The target was a HIT family protein from the Parcubacteria group.

Target sequence: MASNTKEPVHEKREECIFCAIAARSIPAEVVYEDENIIAFLDIHPHAPAHTVVIPKTHAATLLDLPEKDLQPLFTAVKKITRALLAAVAADGMTIGINHGKAAGQAIPHLHVHLMPRFRGDGGGSLHSVVRNVPQEPLEKLAARVRESLQSLS

Starting minibinder: MDLEEVRELADRLEDGKLRALLLYLYRAFMAAEEDGGDSSELYQLFRTAVRAIRRRERRRRRRRQ

Predicted structure:
């Protein structure tokens, strides 16, 4: 099965900027850190306090992250979301992951974007991020997805 | 500036200037990604600078022990 993404097949920890931030080898505006997770402000923010949450484990995507690190990641996302909502008096939060180059992932190290939202901020919802209306009936697509999930077990 | 020039600068620049170069390349790479252009060369340049910083930090850690 061939991948249609253009991500580097192999990137070493020594070349990863997010690993360098996690090791504190380069500066970032770090807002949270524990044994498994570090979070810092995005240097090209799309919202006030736009934050990036990463596992310290070097994993290119969600699919590469060890199972044991999933809970620490989303526990931290929950904590940081609460703090950001309070810190900037946000009306909501866009929480998202760009998975793969085709979805806009620029750095091959799993990162969760937390973007505080404000009434009237001019931004859209996840429904406006992608415009590729399916030409097949939903029933056929759902059957293929269910079949694919059954083959993973 | 090409990949060989970045390697040479990364070997000679003091830490502060090397970090500045890294941040400059990172910002340039992110801007190119947002514009939808070809960013592959910028990515290679910035990876080279990251590796250089990481190597220097590793050497300093070993010398302290």
């Amino acid at each position: 099965m061939a991948s249609n993404t253009k991500e580097p097949v192999h990137e070493k920890r020594e070349e990863c900027i997010f690993c360098a931030i996690a090791a504190r080898s380069i500066p970032a505006e770090v807002v949270y850190e524990d044994e498994n997770i570090i979070a810092f402000l995005d240097i090209h923010p799309h919202a006030p306090a736009h934050t990036v949450v990463i596992p310290k484990t070097h994993a290119a995507t969600l699919l590469d992250l060890p199972e044991k690190d999933l809970q620490p990641l989303f526990t931290a996302v929950k904590k940081i979301t609460r703090a950001l909502l309070a810190a900037v008096a946000a009306d909501g939060m866009t929480i998202g992951i760009n998975h793969g180059k085709a979805a806009g992932q620029a750095i091959p190290h799993l990162h969760v974007h937390l973007m505080p939202r404000f009434r009237g901020d001019g931004g859209g919802s996840l429904h406006s991020v992608v415009r590729n209306v399916p030409q097949e009936p939903l029933e056929k697509l759902a059957a293929r997805v269910r079949e694919s999930l059954q083959s993973l077990s | 500036m090409d990949l060989e020039e970045v390697r040479e600068l990364a070997d000679r620049l003091e830490d502060g200037k090397l970090r500045a170069l890294l941040l400059y390349l990172y910002r340039a790479f992110m801007a190119a990604e947002e514009d939808g252009g070809d960013s592959s060369e910028l990515y290679q340049l910035f990876r080279t600078a990251v590796r250089a910083i990481r190597r220097r930090e590793r050497r300093r850690r070993r010398r302290r022990q």

All structures and binding effects described here were computed, and none was measured.

## Mutant 1

L22M/F29N/R54K was predicted to weaken binding relative to the starting design. Neither could be placed reliably on the target, so the comparison was uncertain and no contacts explained it. The starting design remained the incumbent.

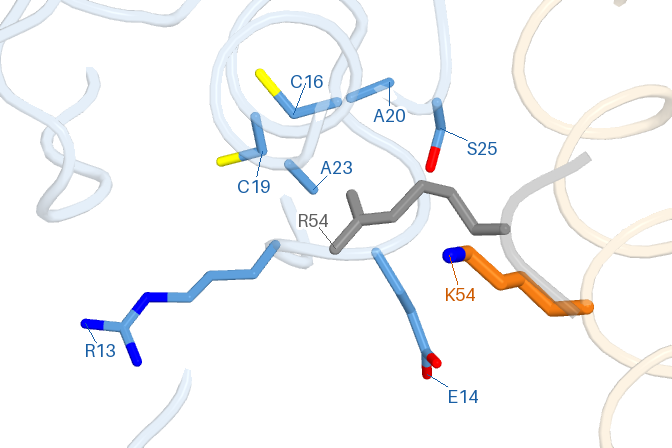
R54K near target E14, C19 and A20, with the old side chain gray, the new one orange and target residues blue. The close-ups each come from a single predicted structure, whose polar contacts are dashed; the text follows the consensus of the predictions, so the two can differ.

## Mutant 2

Predicted binding also weakened with R19Y/Y43H/F46N. These replacements in the binder's second and third helices again gave no dependable binding mode, leaving the same doubt, and were dropped.

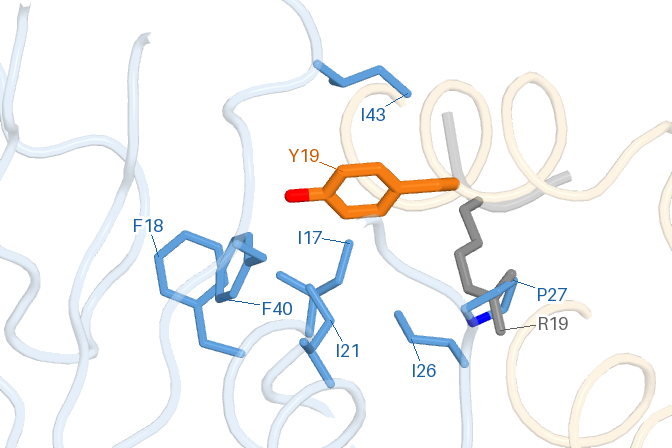
R19Y near target I26 and P27, with the old binder laid onto the new pose.

## Mutant 3

F46I was predicted to strengthen binding greatly. This single replacement in helix 3 produced a well-defined complex, with binder I46 resting against target I17. A compact, branched hydrocarbon probably fitted beside that isoleucine better than a broad aromatic ring. This mutant became the incumbent.

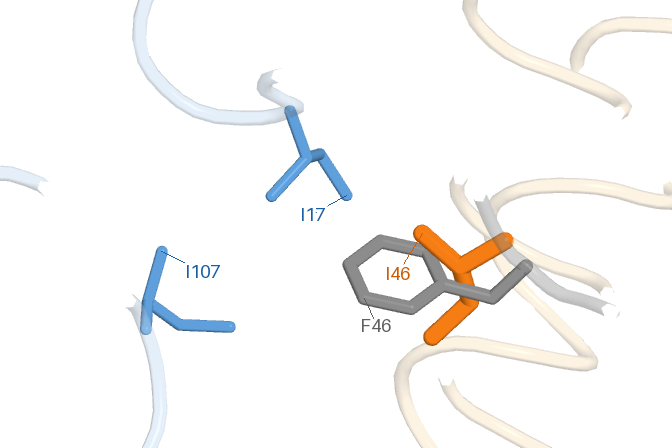
F46I with target I17 and I107.

## Mutant 4

R27A/E34H/R51W was predicted to weaken binding. Binder A27 only grazed target I43, which the arginine had packed against. Binder H34 kept a hydrogen bond to target H46 but lost the bond and packing with H44. Binder W51 retained the backbone hydrogen bond to target E14 but, being uncharged, gave up the salt bridge to E15. Any of these losses could have outweighed the packing gained elsewhere, and the incumbent stayed.

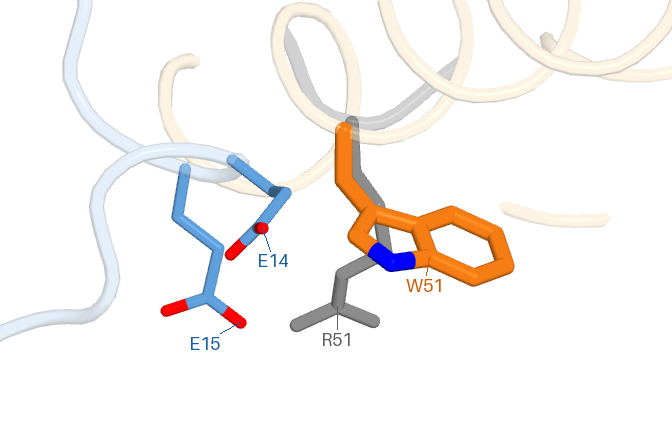
R51W with target E14 and E15.

## Mutant 5

With L9Q/M30L/R54F, binding was predicted to strengthen. Binder R54 had only brushed the target, whereas F54 packed against target E14, C19 and A20, plausibly because a ring covers small nonpolar side chains well. Binder L30 met target H44 as methionine had, and position 9 in helix 1 stayed out of steady contact. Elsewhere, binder L23 and Y26 gained target P27 and I107 respectively, while binder E57 lost its packing on target S25. F54 was a likely but unisolated contributor, and all three replacements were carried forward.

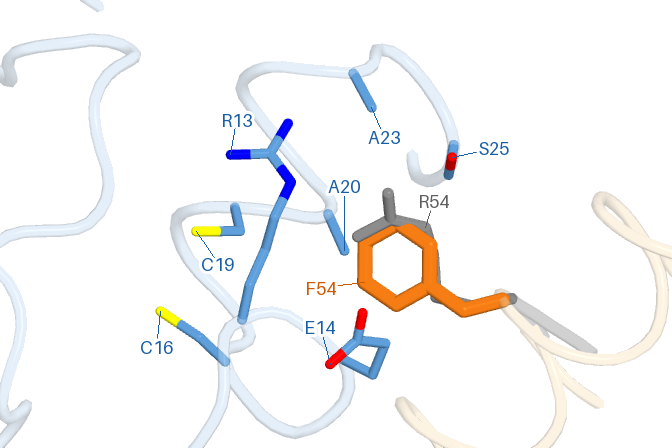
R54F with target E14, C19, A20 and their neighbors.

## Mutant 6

A large weakening of binding was predicted for R47Y/V50Y/F54R, and the complex was no longer well defined. The replacements removed binder R47's salt bridge to target E15 and the F54 ring, and put a bulky tyrosine where binder V50 had sat against target E15, C16 and I17. Since R54 had been compatible with a defined complex before, crowding at position 50 was a reasonable suspect. The mutant was discarded.

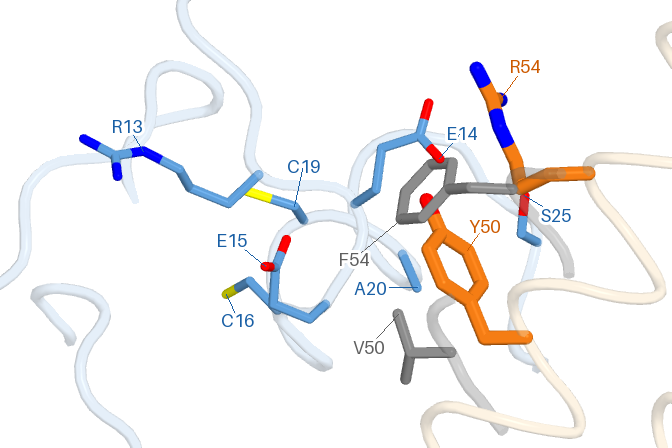
V50Y and F54R near target E15, C16, C19 and A20.

## Mutant 7

R19K/L22A/A31R was predicted to strengthen binding. Binder K19 kept arginine's hydrogen bond to the backbone of target S25 and packed on S25 and P27 instead of I26. Binder A22 largely withdrew from target I17 and I26, and binder R31 just reached target H44. Meanwhile, binder L23 and I53 gained target I26, and binder Y26 gained target F18, although binder V50 lost target C16. Smaller side chains at 19 and 22 may have let their neighbors settle closer. All three replacements entered the incumbent.

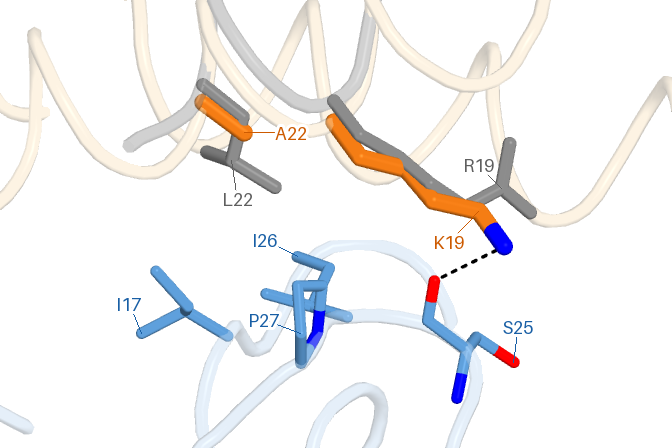
R19K and L22A with target I17, S25, I26 and P27.

## Mutant 8

Y26F/L30I/I53R was predicted to weaken binding sharply. Binder F26 kept all of tyrosine's packing partners, but binder I30 lost target I43. Binder R53 still met target I26 and added hydrogen bonds to S25, while binder K19 lost its hold on that serine. Arginine may have displaced the lysine while bringing charge against a nonpolar patch. The incumbent stood.

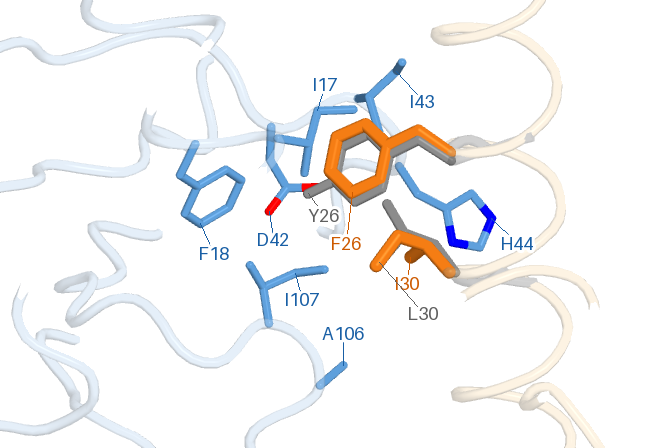
Y26F and L30I with target I17, F18, I43, H44 and I107.

## Mutant 9

Predicted binding was essentially unchanged by Y26A/R47E/T48I, which was not adopted. Binder A26 gave up most of tyrosine's packing on target I17, F18, I43 and I107. Binder E47 still lay against target E15 despite their like charges, position 48 made no steady contact, and binder V50 regained target C16. The contacts did not explain why losing the ring was tolerated.

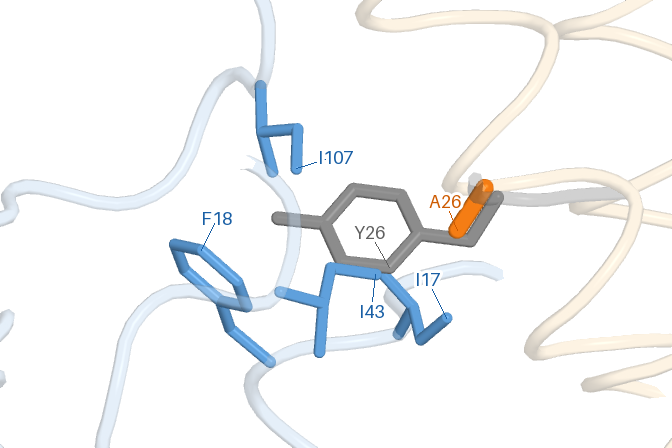
Y26A with target I17, F18, I43 and I107.

## Mutant 10

For K19P/R51N/E57D, the prediction was weaker binding. Binder P19 lay against target I26 but could not donate lysine's hydrogen bond to the S25 backbone, and proline may also have strained helix 2. Binder N51 kept the backbone bond to target E14 but lost packing on E15, while binder D57 preserved the hydrogen bond to target S25. None was retained.

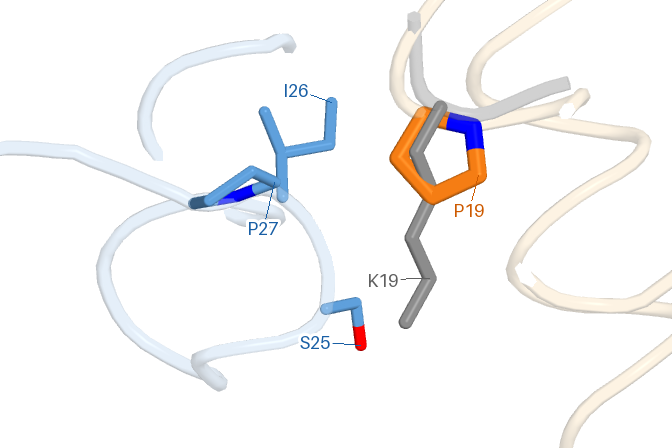
K19P with target S25, I26 and P27.

## Mutant 11

K19L/Y43I/R58H was predicted to weaken binding considerably. Binder L19 packed on target I26 and P27 but had no side-chain donor for the S25 backbone. Binder I43 lost tyrosine's contact with target P108, and binder H58 lost arginine's salt bridge to target E14. With separate anchors gone together, no single replacement could be blamed. The incumbent was kept.

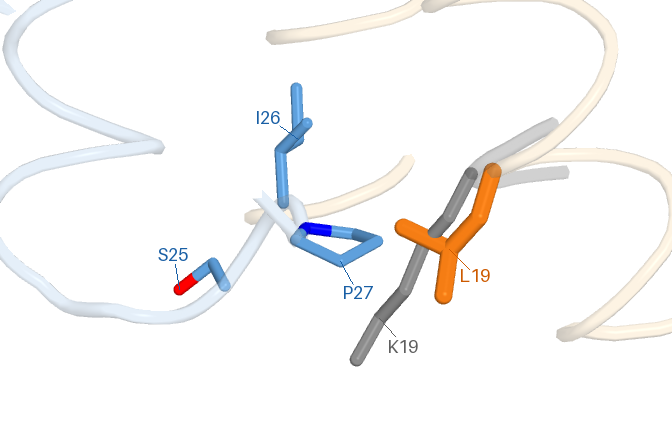
K19L with target S25, I26 and P27.

## Mutant 12

On its own, I53V was predicted to weaken binding greatly. Binder I53 had packed against target I26, and with valine the binder could no longer be placed reliably. The two side chains differ by just one carbon, suggesting that isoleucine's reach mattered here, so I53 stayed.

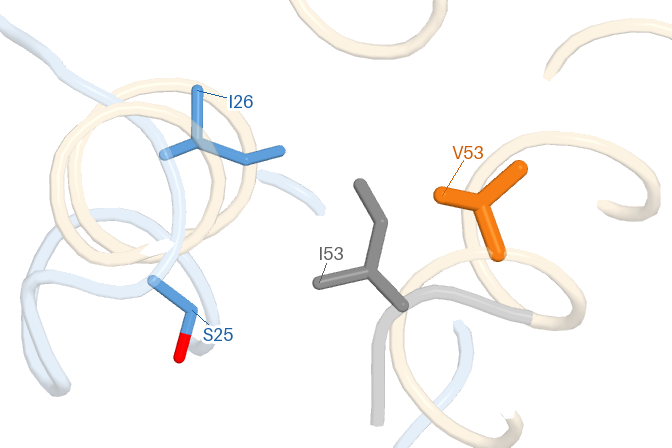
I53V near target S25 and I26, with the mutant laid onto the earlier design's pose.

## Mutant 13

Much weaker binding was predicted for L23I/I53M/R58L. Binder I23 kept target I26 and P27, and binder M53 touched target S25 as well as I26, but binder L58 lost the salt bridge to target E14. Binder K19 and E57 both lost their hydrogen bonds to target S25, perhaps disturbed by the longer methionine, and binder F54 left target K12. A renewed salt bridge from binder R47 to target E15 evidently did not compensate, and the mutant was dropped.

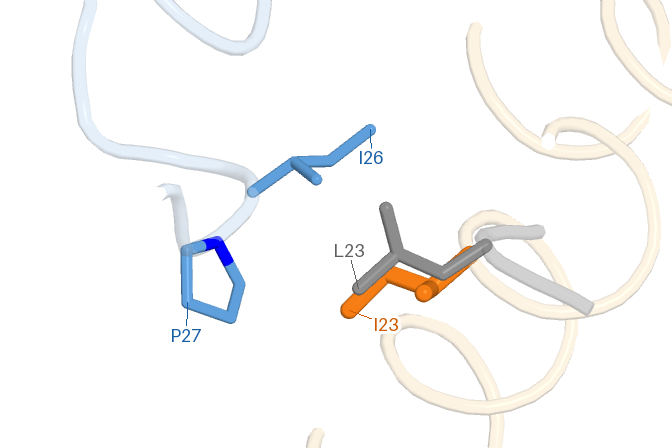
L23I with target I26 and P27.

## Mutant 14

L23V/R31E/V50I left predicted binding about the same. Binder I50 added target C16, A20 and I26 to valine's partners, but binder V23 and I53 both lost target I26, and binder K19 lost target P27. Position 31 stayed at the fringe of target H44 despite its reversed charge. Packing seemed to have been redistributed without net benefit, so the incumbent remained.

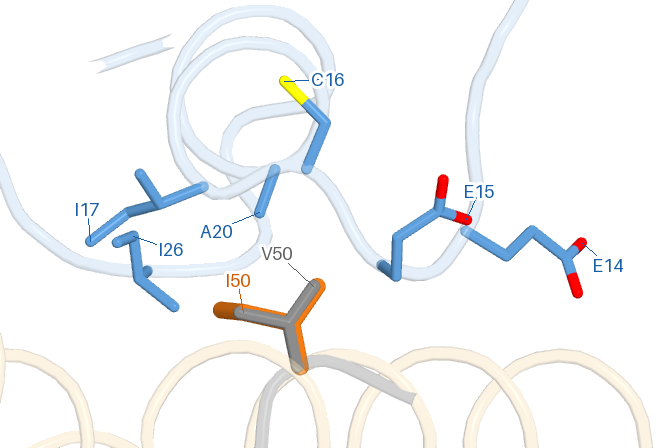
V50I with target E15, C16, I17, A20 and I26.

## Mutant 15

R47G made no appreciable difference to predicted binding. Glycine gave up most of arginine's contact with target E15, while binder V50 and R51 gained packing on target C16 and E14 respectively. The side chain at 47 therefore looked dispensable, though the replacement was not carried forward.

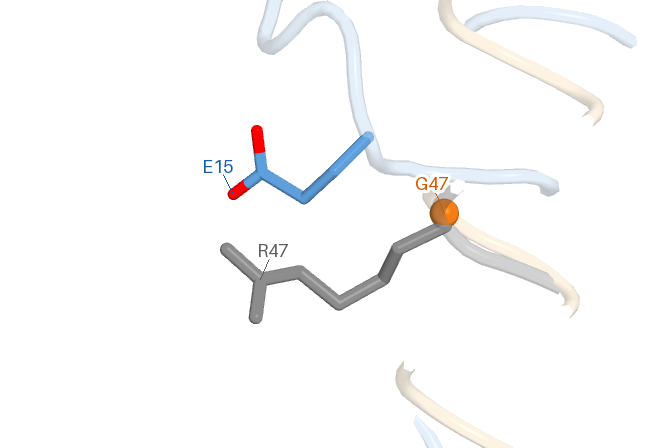
R47G with target E15.

## Mutant 16

L30Q/R31Y/V50R was predicted to weaken binding severely, and no reliable complex emerged. Polar glutamine replaced the binder leucine that had covered target I43 and H44, and a long, charged arginine replaced the valine beside target I17. Either could have spoiled the fit, while position 31 had been only peripheral. The incumbent held.

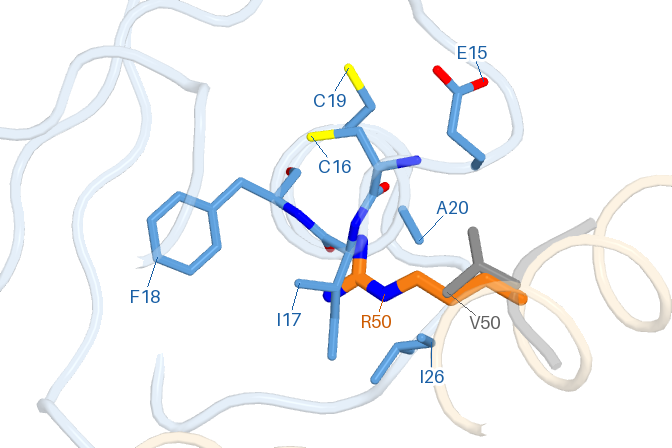
V50R near target E15, C16 and I17, with the mutant laid onto the earlier design's pose.

## Mutant 17

The prediction for K19T/F29L/I46A was a steep drop in binding strength. Binder T19 kept target P27 but lost the bond to the S25 backbone, and binder A46 no longer reached target I17. Both side chains were probably too short. Binder L29 preserved packing on target A106 and I107, and binder E33 gained contacts along target G104 to A106, but the mutant was set aside.

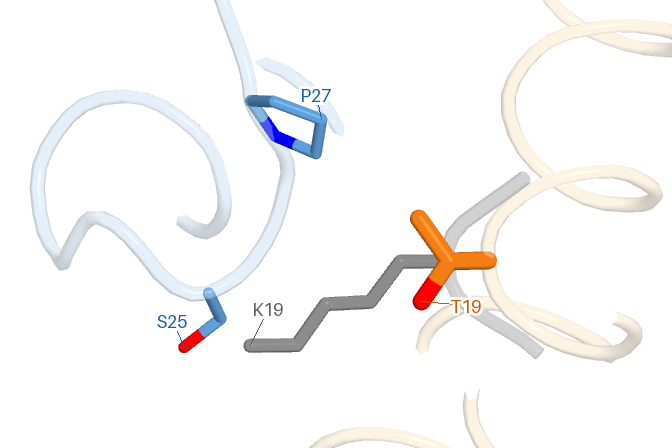
K19T with target S25 and P27.

## Mutant 18

L45G was predicted to weaken binding greatly, although binder L45 had made no steady target contact. Binder E34 lost its packing on target H44, and binder R51 its backbone hydrogen bond to target E14. Glycine favors helices poorly, and removing leucine may have loosened the binder's own structure, shifting distant contacts. L45 was retained.

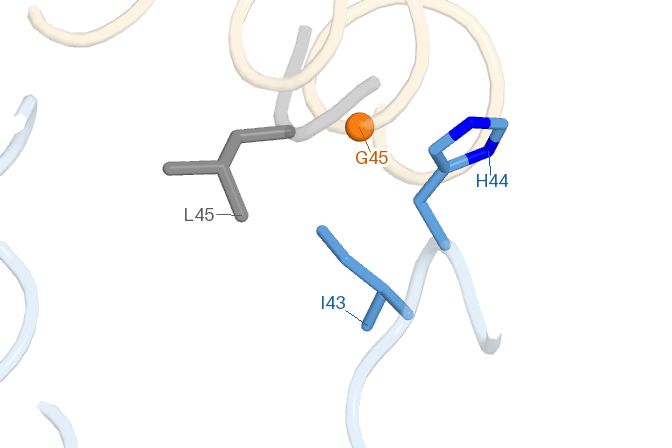
L45G near target I43 and H44, with the old binder laid onto the new pose.

## The final design and the target's preferences

Mutant 7 was the best overall, carrying L9Q/R19K/L22A/M30L/A31R/F46I/R54F. It had a well-defined modelled interface and was predicted to bind far more strongly than the starting design.

Final sequence: MDLEEVREQADRLEDGKLKALALYLYRAFLRAEEDGGDSSELYQLIRTAVRAIFRRERRRRRRRQ

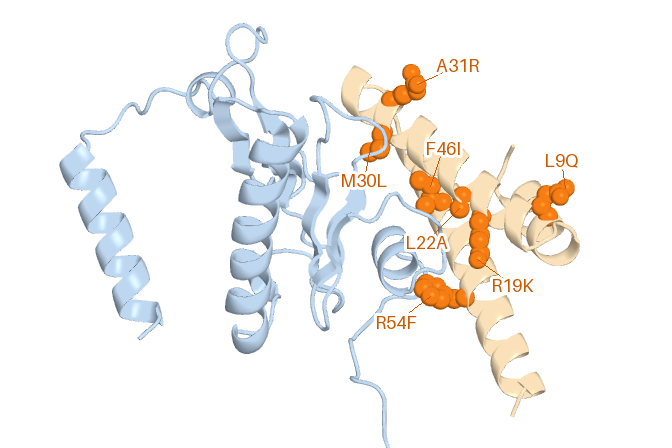
The final complex, with the target pale blue, the binder pale orange and side chains differing from the start as orange spheres.

The predictions favored closely fitted aliphatic side chains on binder helix 3 against target I17 and I26. Isoleucine at 46 and 53 had the clearest support, each from a single replacement. Position 50 accepted valine or isoleucine, while mutants with tyrosine or arginine there lost their defined binding mode. On helix 2, binder L23 covered target I26 and P27, and binder L30 covered target I43 and H44. Rings at binder 54, 29 and 43 met target A20, I107 and P108 respectively.

Around this packing, the favored designs had a long hydrogen-bond donor at binder 19 for the target S25 backbone, acids at 34 and 57 for target H44 and S25, and arginines at 51 and 58 beside target E15 and E14. Those preferences were less certain because they came from combined replacements. Binder 31 and 47 tolerated variation, as did 26 in one mutant despite its broad contact.

The predictions argued against shortening binder I53, placing bulk or charge at 50, giving up the bonds to target S25 and E14, or putting glycine at 45, where a leucine mattered without steadily touching the target.